The target is a DUF2087 domain-containing protein from the Terrabacteria group.

Target sequence: MFDITQEEINAIVETIVISKDPLVFSMIPAREKKKYIILCMIIHYFEKDKKYSEKEVNEILKPMFEDFVMMRRYLVDYNFLDRTTDGKAYWLVANLEEYKQFDIRNL

Starting nanobody (VHH), numbered sequentially along the chain: QLQLVESGGGLVQAGGSMRLSCAASGSLRRTMMGWHRQAPGKQRELVAAIQSYGDFYDDSVKGRFTISRDNTKNTVYLQMNSLKVEDTAVYYCARLIPLYGDAAYWGQGTQVTVSS

Predicted starting complex, target first:
């Protein structure tokens, strides 16, 4: 539907990804397409059919970038994760199989 | 609990125009939104989608339909021009899972009927 090419993914890996395992970013891009790309990479660190506390989400994100709270907010705002109104539970909405090209641990 | 309410459907003659609206009960900022349609006896199909860096149109509506949004009003629009009888369907607003178009939330739908 919205085309993101392997070339665009590779460019993010070469310019923004400091480490693939653990996943670490040098920055969070302001340009929306690039932001989508990194969010699609991040979601592979979440498990299907699992509920997370906010603290658990933070612990997953904390190694990836200094402002992990901003990253958590983006994951919810862009609808990769959903949460309860009171913020007590988060879960993956996206189907990871559709995002396989973004799983850089397997590249 | 996001609610989506479509409006603006109805009867229109072929060649005419119509604008559908979708009001959301919450913020649409940074979301991917879309319009699907379902003709009788057919599968529901994505017609158009919009997100922060672009939009998408099914080939059957390119150049005739325009999706847009007003994030201050939490509203998504579908402008439909040069309508054809084949555009007759129930049109559904949806909040979409990023990039690939599966709906996380659906509206109730609005009927669009194009007469010759």
């Amino acid at each position: 539907m919205f085309d993101i090419t392997q070339e665009e993914i590779n460019a993010i890996v070469e310019t923004i990804v400091i480490s693939k395992d653990p996943l670490v970013f040098s920055m969070i891009p302001a340009r929306e397409k690039k932001k989508y790309i990194i969010l699609c990479m991040i979601i592979h660190y979440f498990e299907k059919d699992k509920k997370y506390s906010e603290k658990e989400v933070n612990e997953i994100l904390k190694p990836m970038f200094e402002d992990f709270v901003m990253m958590r907010r983006y994951l919810v705002d862009y609808n990769f994760l959903d949460r309860t109104t009171d913020g007590k539970a988060y879960w993956l909405v996206a189907n990871l199989e559709e995002y396989k090209q973004f799983d850089i641990r397997n590249l | 609990q996001l609610q989506l309410v479509e409006s603006g459907g109805g009867l229109v003659q072929a060649g005419g125009s119509m604008r559908l609206s979708c009001a959301a009960s919450g913020s649409l900022r940074r979301t991917m939104m879309g319009w699907h349609r379902q003709a009788p006896g057919k599968q529901r199909e994505l017609v158009a989608a919009i997100q922060s860096y672009g939009d998408f149109y099914d080939d059957s509506v390119k150049g005739r339909f325009t999706i847009s949004r007003d994030n201050t009003k939490n509203t998504v629009y579908l402008q439909m021009n040069s309508l054809k009888v084949e555009d007759t369907a129930v049109y559904y607003c949806a909040r979409l899972i990023p990039l690939y178009g599966d709906a996380a939330y659906w509206g109730q739908g609005t009927q669009v009927t194009v007469s010759s």

Every structure and binding outcome here is a prediction from a modeled interface, not a measurement.

## Trial 1: Tyr53Phe

If Tyr53Phe is tested, it should come out ahead of the starting design. In the binder's CDR2, Tyr53 rests against target Glu32, Lys33 and Tyr36. Phenylalanine keeps those contacts and also reaches target Phe2. Only the hydroxyl is removed, so this largely nonpolar contact probably suits a plain ring better. The variant becomes the working design.

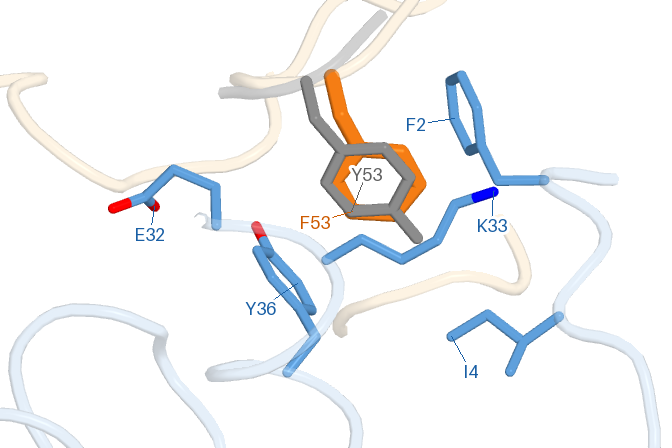
Tyr53Phe, with the old side chain in gray, the new one in orange, and target Phe2, Ile4, Glu32, Lys33 and Tyr36 in blue. The close-ups each come from a single predicted structure, whose polar contacts are dashed; the text counts only contacts that most of the models share.

## Trial 2: Phe53Leu

The Phe53Leu variant has far lower predicted affinity than the working design. Binder Phe53 sits among target Phe2, Glu32, Lys33 and Tyr36, but with leucine the binder cannot be placed reliably. Leucine is also hydrophobic, which suggests that the site needs the broad, flat ring that tyrosine and phenylalanine share. Phenylalanine stays.

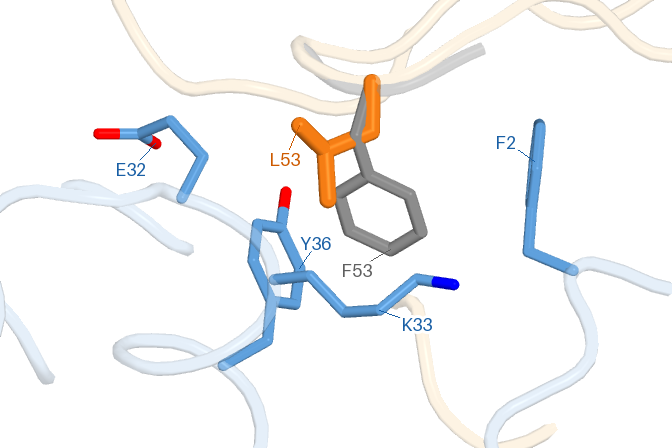
Phe53Leu laid onto the earlier pose, with target Phe2, Glu32, Lys33 and Tyr36.

## Trial 3: Ile97Tyr

In the Ile97Tyr variant, predicted recognition of the target is about the same. This CDR3 position leans on target Val93 and Ala94 with either side chain, although binder Ala49 loses contact with target Phe2 in the variant. There seems to be room for a ring but no reward for one, and isoleucine is kept.

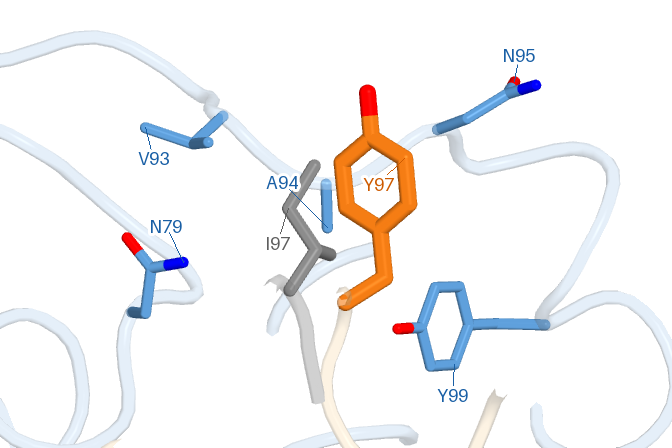
Ile97Tyr beside target Asn79, Val93, Ala94, Asn95 and Tyr99.

## Trial 4: Ile97Val and Pro98Ala

Once Ile97Val and Pro98Ala are introduced, the modeled interaction weakens sharply. Binder Ile97 covers target Val93 and Ala94, while binder Pro98 nestles against target Tyr36, Asn79 and Phe80 and makes a backbone hydrogen bond to target Tyr99. The variant has no dependable binding mode. Both changes trim nonpolar surface from CDR3, and alanine also loosens its backbone, but their effects cannot be separated. Neither is kept.

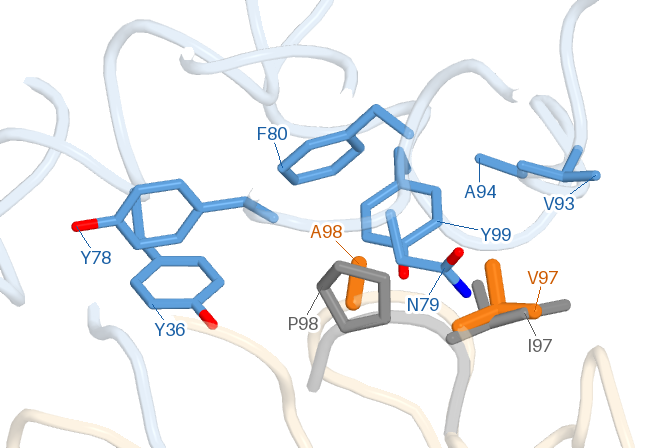
Ile97Val and Pro98Ala, with target Tyr36, Asn79, Phe80, Val93, Ala94 and Tyr99.

## Trial 5: Asp55Glu

Against the working design, Asp55Glu is predicted to be roughly equivalent. Either acid at this CDR2 position only grazes target Phe2. Lengthening a peripheral side chain while preserving its charge probably alters little that the target can sense. Aspartate remains.

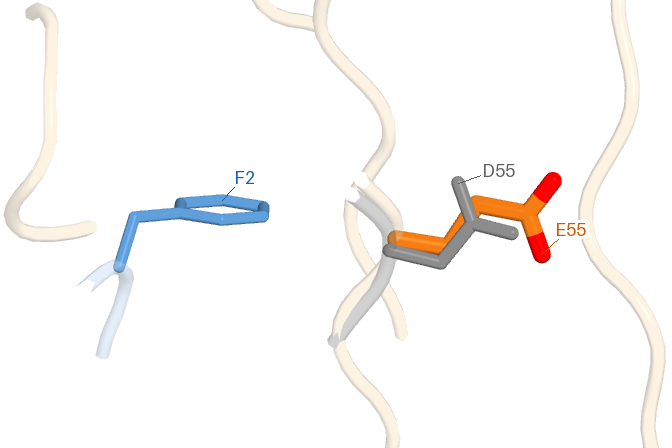
Asp55Glu near target Phe2.

## Trial 6: Arg30Gly and Ile97Asn

For Arg30Gly with Ile97Asn, the computed verdict is a large loss. Binder Arg30, in CDR1, lies along target Tyr74 and Tyr78 and forms a salt bridge with target Asp77, close to the like charge of target Lys35. Glycine removes that side chain, while asparagine brings a polar amide to the position facing target Val93 and Ala94. Either could be costly, and the variant's placement is too uncertain to tell which. Both are dropped.

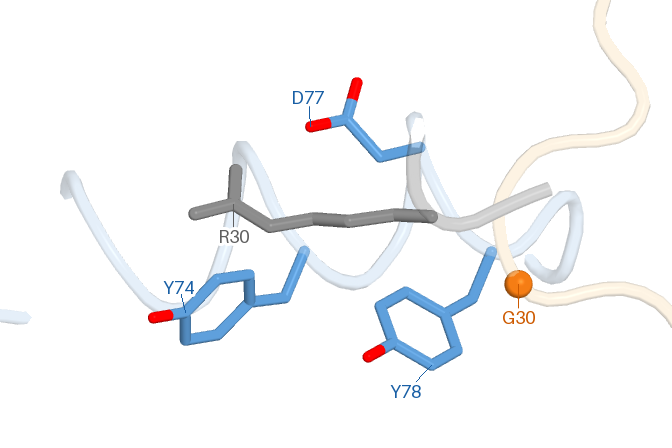
Arg30Gly with target Tyr74, Asp77 and Tyr78.

## Trial 7: Asp102Ser

If Asp102Ser is tested, it should fall behind the working design. Binder Asp102, in CDR3, sits near target Glu98, so removing its charge might be expected to relieve repulsion. Instead, the variant finds no convincing position on the target. The contacts do not explain this result, and aspartate is retained.

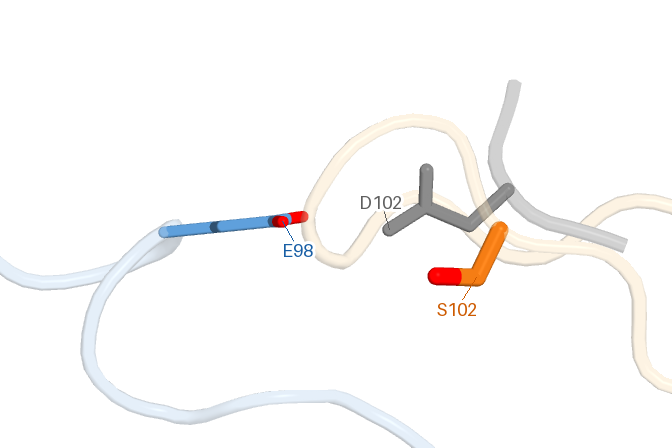
Asp102Ser laid onto the earlier pose, near target Glu98.

## Trial 8: Phe56Glu

The Phe56Glu variant has much lower predicted affinity. Binder Phe56, in CDR2, lies against target Met1 and Phe2, and no reliable complex emerges with glutamate there. The likely reason is that a ring suited to these nonpolar neighbors gives way to a charge that is costly to pull out of water. The change is discarded.

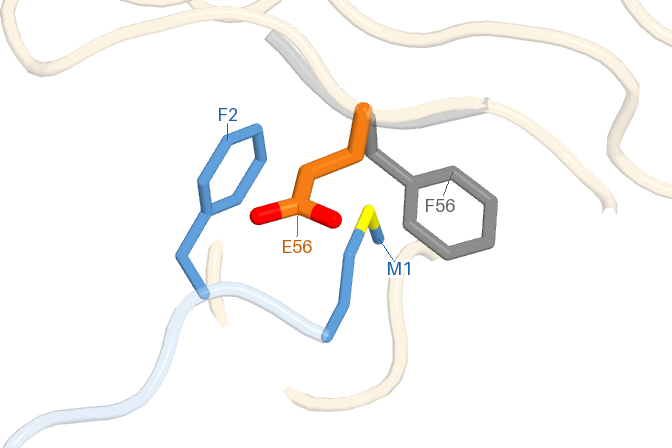
Phe56Glu laid onto the earlier pose, with target Met1 and Phe2.

## Trial 9: Arg30Val

In the Arg30Val variant, predicted recognition is poorer. Binder Arg30 offers both a charge for target Asp77 and a long stem for target Tyr74 and Tyr78. Short, neutral valine probably cannot do the same work, though its own contacts are unresolved. Arginine stays in the working design.

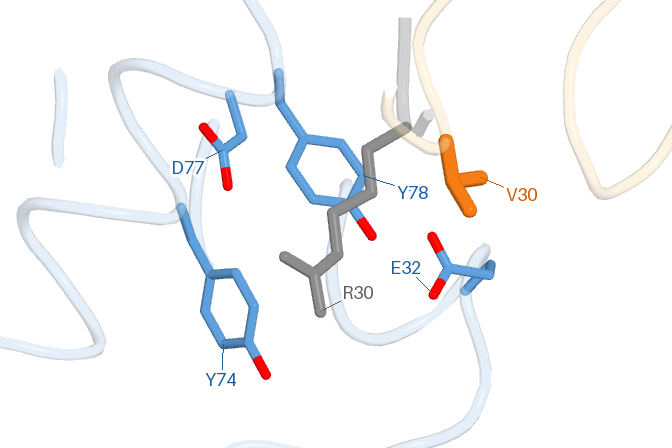
Arg30Val with target Glu32, Tyr74, Asp77 and Tyr78.

## Trial 10: Ser52Tyr

Once Ser52Tyr is introduced, the interaction is expected to weaken greatly. Binder Ser52, in CDR2, tucks against target Glu32 and hydrogen bonds to it. Tyrosine also has a hydroxyl, but carries it at the far end of a bulky ring. The variant does not settle clearly on the target, plausibly because of crowding and the loss of that bond. Serine is kept.

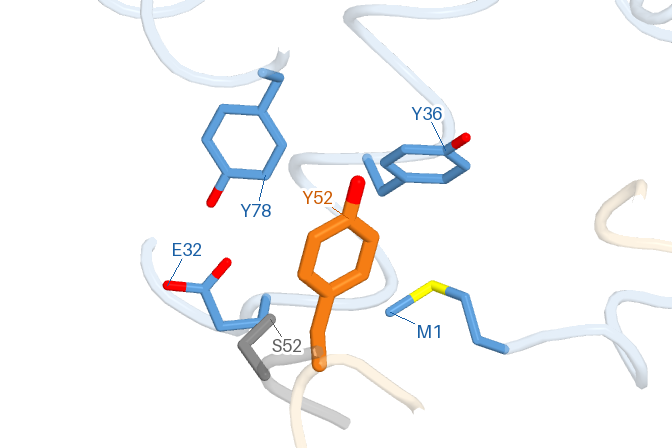
Ser52Tyr among target Met1, Glu32, Tyr36 and Tyr78.

## Trial 11: Arg30Trp

Against the working design, Arg30Trp is predicted to be weaker. Tryptophan could in principle cover target Tyr74 and Tyr78 as arginine does, but it cannot form the salt bridge with target Asp77, and no trustworthy arrangement results. Together with valine, it suggests that nonpolar surface is a poor substitute for a flexible, positive side chain here. The change is set aside.

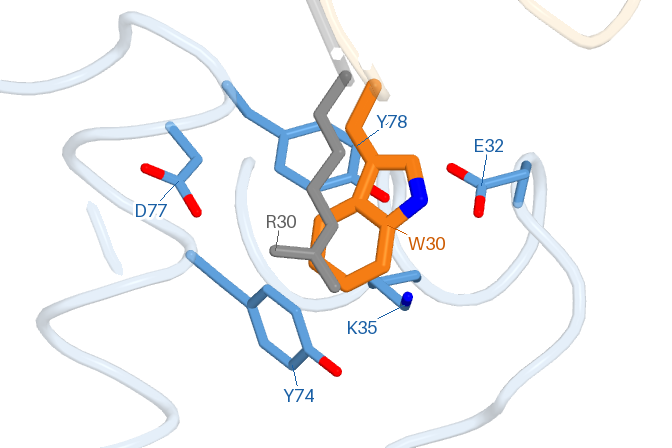
Arg30Trp with target Glu32, Lys35, Tyr74, Asp77 and Tyr78.

## Trial 12: Gln51Glu

For Gln51Glu, the computed verdict is a large loss. Binder Gln51, in CDR2, rests on target Phe2, whereas the variant's contacts cannot be assigned. The two side chains have nearly the same shape, so charge is the likely cause: a carboxylate would sit poorly against a nonpolar ring. Glutamine remains.

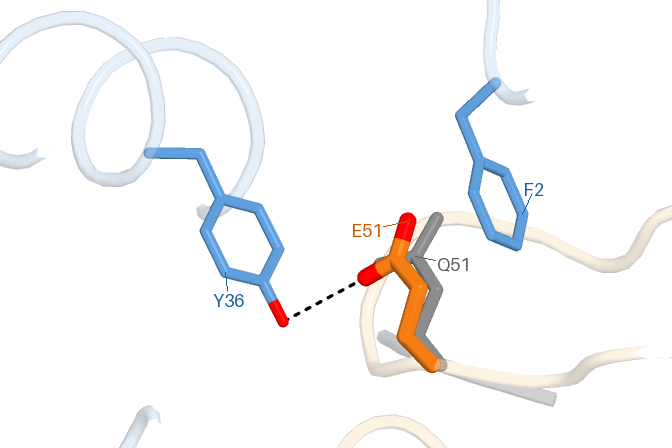
Gln51Glu beside target Phe2 and Tyr36.

## Trial 13: Arg95Asn and Pro98Glu

If Arg95Asn and Pro98Glu are tested together, they should come out far behind the working design. Binder Arg95, in CDR3, touches target Asn79 and hydrogen bonds to the backbone of target Asp77, a reach that asparagine may lack. Glutamate puts a charge where binder Pro98 meets the rings of target Tyr36 and Phe80. The resulting complex is ill defined, and neither change can be blamed alone. Both are dropped.

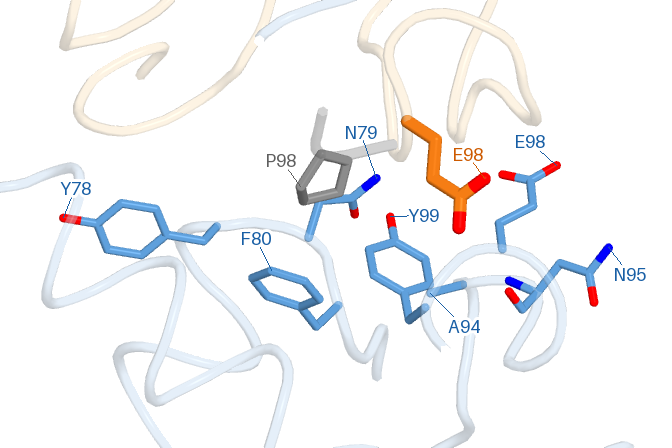
Pro98Glu laid onto the earlier pose, with target Tyr78, Asn79, Phe80, Glu98 and Tyr99.

## Trial 14: Pro98Gly

The Pro98Gly variant has far higher predicted affinity. Glycine gives up proline's contacts with target Tyr36, Asn79 and Phe80 and its hydrogen bond to target Tyr99, and only brushes target Met1, Glu98 and Tyr99.

The gains lie elsewhere. Binder Ile97 forms a backbone-to-backbone hydrogen bond with target Asn95, binder Leu99 gains a backbone hydrogen bond to target Glu98, and binder Phe53 reaches target Ile4. In exchange, binder Met32, Ile97 and Leu99 release target Met1, Ala94 and Ile4, respectively. Glycine allows backbone angles that proline forbids, so CDR3 probably relaxes into a shape better suited to hydrogen bonding. The change joins the working design.

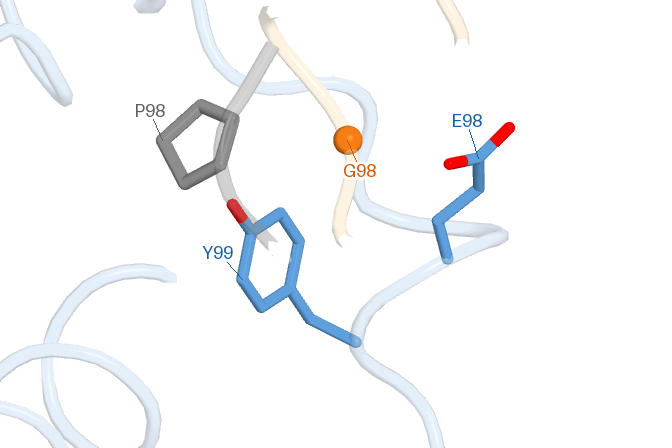
Pro98Gly, with the old binder laid onto the new pose beside target Glu98 and Tyr99.

## Trial 15: Ser52Arg

In the Ser52Arg variant, predicted recognition is much poorer. Trading serine's hydrogen bond to target Glu32 for a salt bridge looks reasonable, yet the binder no longer takes up a well-defined position. Arginine and tyrosine differ in chemistry but are both large, which points to limited space at this site. Serine stays.

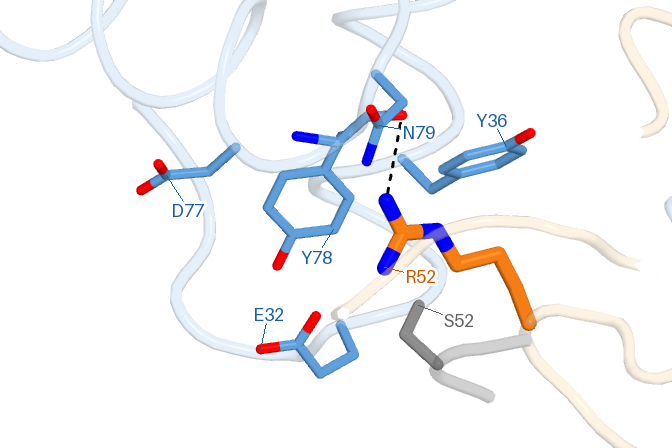
Ser52Arg with target Glu32, Tyr36, Asp77, Tyr78 and Asn79.

## Trial 16: Gly101Trp

Once Gly101Trp is introduced, the modeled interaction weakens severely. Binder Gly101, in CDR3, makes a backbone hydrogen bond to target Glu98, which tryptophan exchanges for contact with target Met1. CDR2 is affected too: binder Ser52 loses its hydrogen bond to target Glu32, and binder Phe53 and Phe56 part from target Ile4 and Met1, respectively. The large ring appears to disturb more than it adds, and it is not kept.

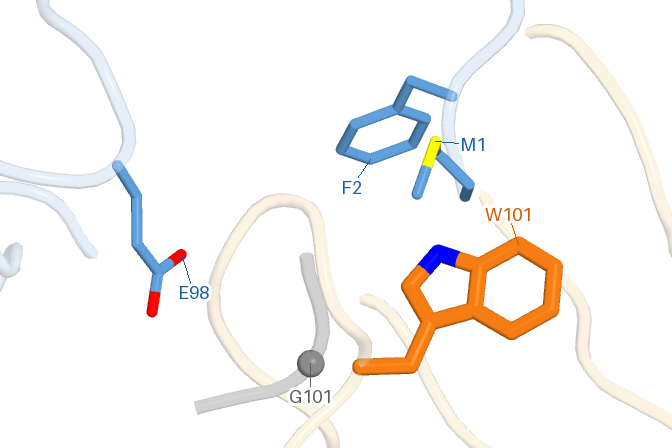
Gly101Trp with target Met1, Phe2 and Glu98.

## Trial 17: Arg30Lys and Ala104Asp

Against the working design, Arg30Lys with Ala104Asp is predicted to be much stronger. Lysine keeps arginine's contact with target Asp77 and Tyr78, but its salt bridge goes to target Glu32 instead of Asp77, and its charge is no longer close to target Lys35. In CDR3, binder Ala104 has no steady contact, whereas aspartate hydrogen bonds to target Asn79 and leans on target Val93.

Elsewhere, binder Leu99 picks up target Met1, and binder Tyr100 loses a hydrogen bond to target Gln101. Each change offers a plausible benefit, but neither is tried alone, so the credit belongs to the pair. Both are carried forward.

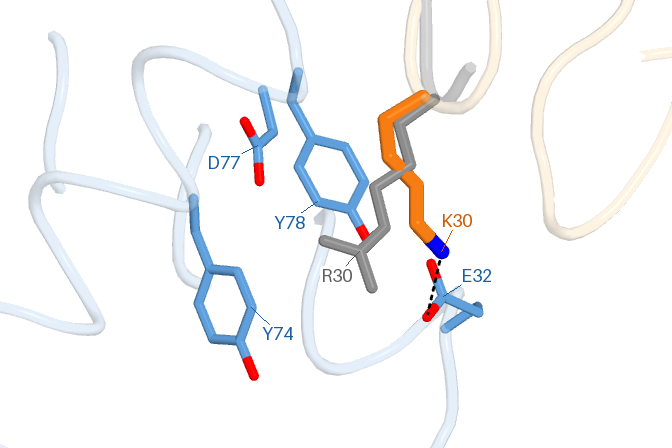
Arg30Lys with target Glu32, Tyr74, Asp77 and Tyr78.

## Trial 18: Gly98Ala

For Gly98Ala, the computed verdict is a large loss. Binder Gly98 only skims target Met1, Glu98 and Tyr99, yet adding a methyl group leaves the binding mode in doubt. The loop's present shape may require glycine's backbone freedom or leave no room for a side chain. A residue with little contact can still matter greatly, and glycine is retained.

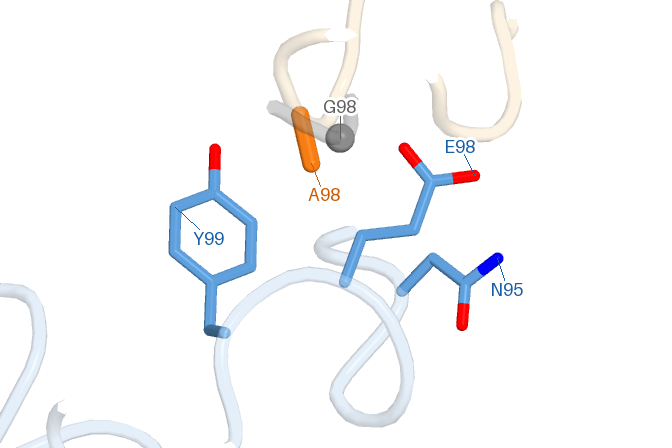
Gly98Ala laid onto the earlier pose, with target Asn95, Glu98 and Tyr99.

## Trial 19: Asp102Gly

If Asp102Gly is tested, it should come out far behind the working design. Binder Asp102 now rests against target Asn95, hydrogen bonds to it, and makes a backbone hydrogen bond to target Glu98 despite their like charges. Glycine, like serine earlier, yields no credible complex. Aspartate may help organize the loop in both settings, outweighing any repulsion. It stays.

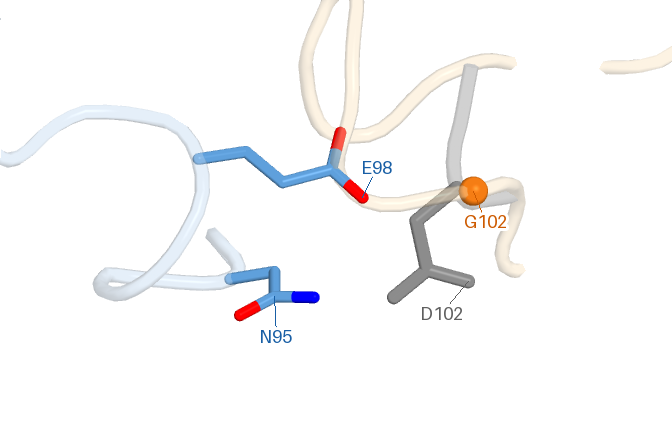
Asp102Gly laid onto the earlier pose, with target Asn95 and Glu98.

## What the predictions favor

The best design carries Arg30Lys, Tyr53Phe, Pro98Gly and Ala104Asp. Its interface is modeled with confidence, and it is predicted to bind far better than the starting nanobody.

Final sequence: QLQLVESGGGLVQAGGSMRLSCAASGSLRKTMMGWHRQAPGKQRELVAAIQSFGDFYDDSVKGRFTISRDNTKNTVYLQMNSLKVEDTAVYYCARLIGLYGDADYWGQGTQVTVSS

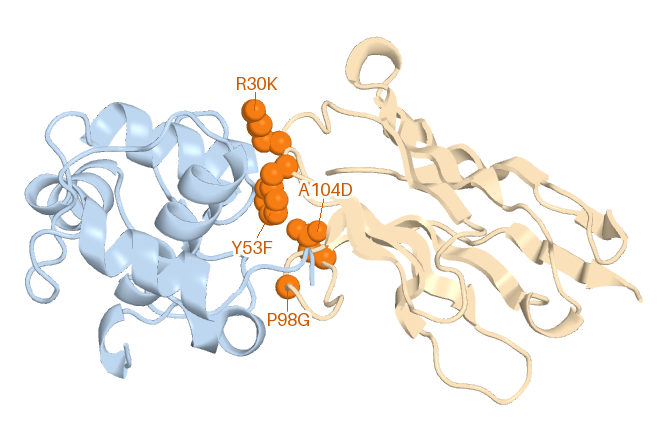
The whole final complex, with the target in pale blue, the binder in pale orange and the side chains that differ from the start as orange spheres.

Around target Met1, Phe2, Ile4 and Tyr36, the predictions favor an uncharged, largely aromatic surface. Binder Phe53 and Phe56 supply the rings, supported by Met32, Ala49 and Gln51. At target Glu32, they favor a small hydrogen bond donor at binder position 52 and a long, positive side chain at position 30, which also lies against target Asp77 and Tyr78.

In CDR3, they favor glycine at positions 98 and 101, in a loop that makes backbone hydrogen bonds with target Asn95 and Glu98. Binder Ile97 and Leu99 add nonpolar contact, binder Asp102 hydrogen bonds to target Asn95, and binder Arg95 and Asp104 do the same with target Asn79. The evidence for Asp104 is shared with Lys30.

On the binder, the predictions argue against acids at 51 or 56, bulk at 52 or 101, losing the ring at 53 or the positive charge at 30, alanine at 98, and removing Asp102 merely because a like charge lies nearby.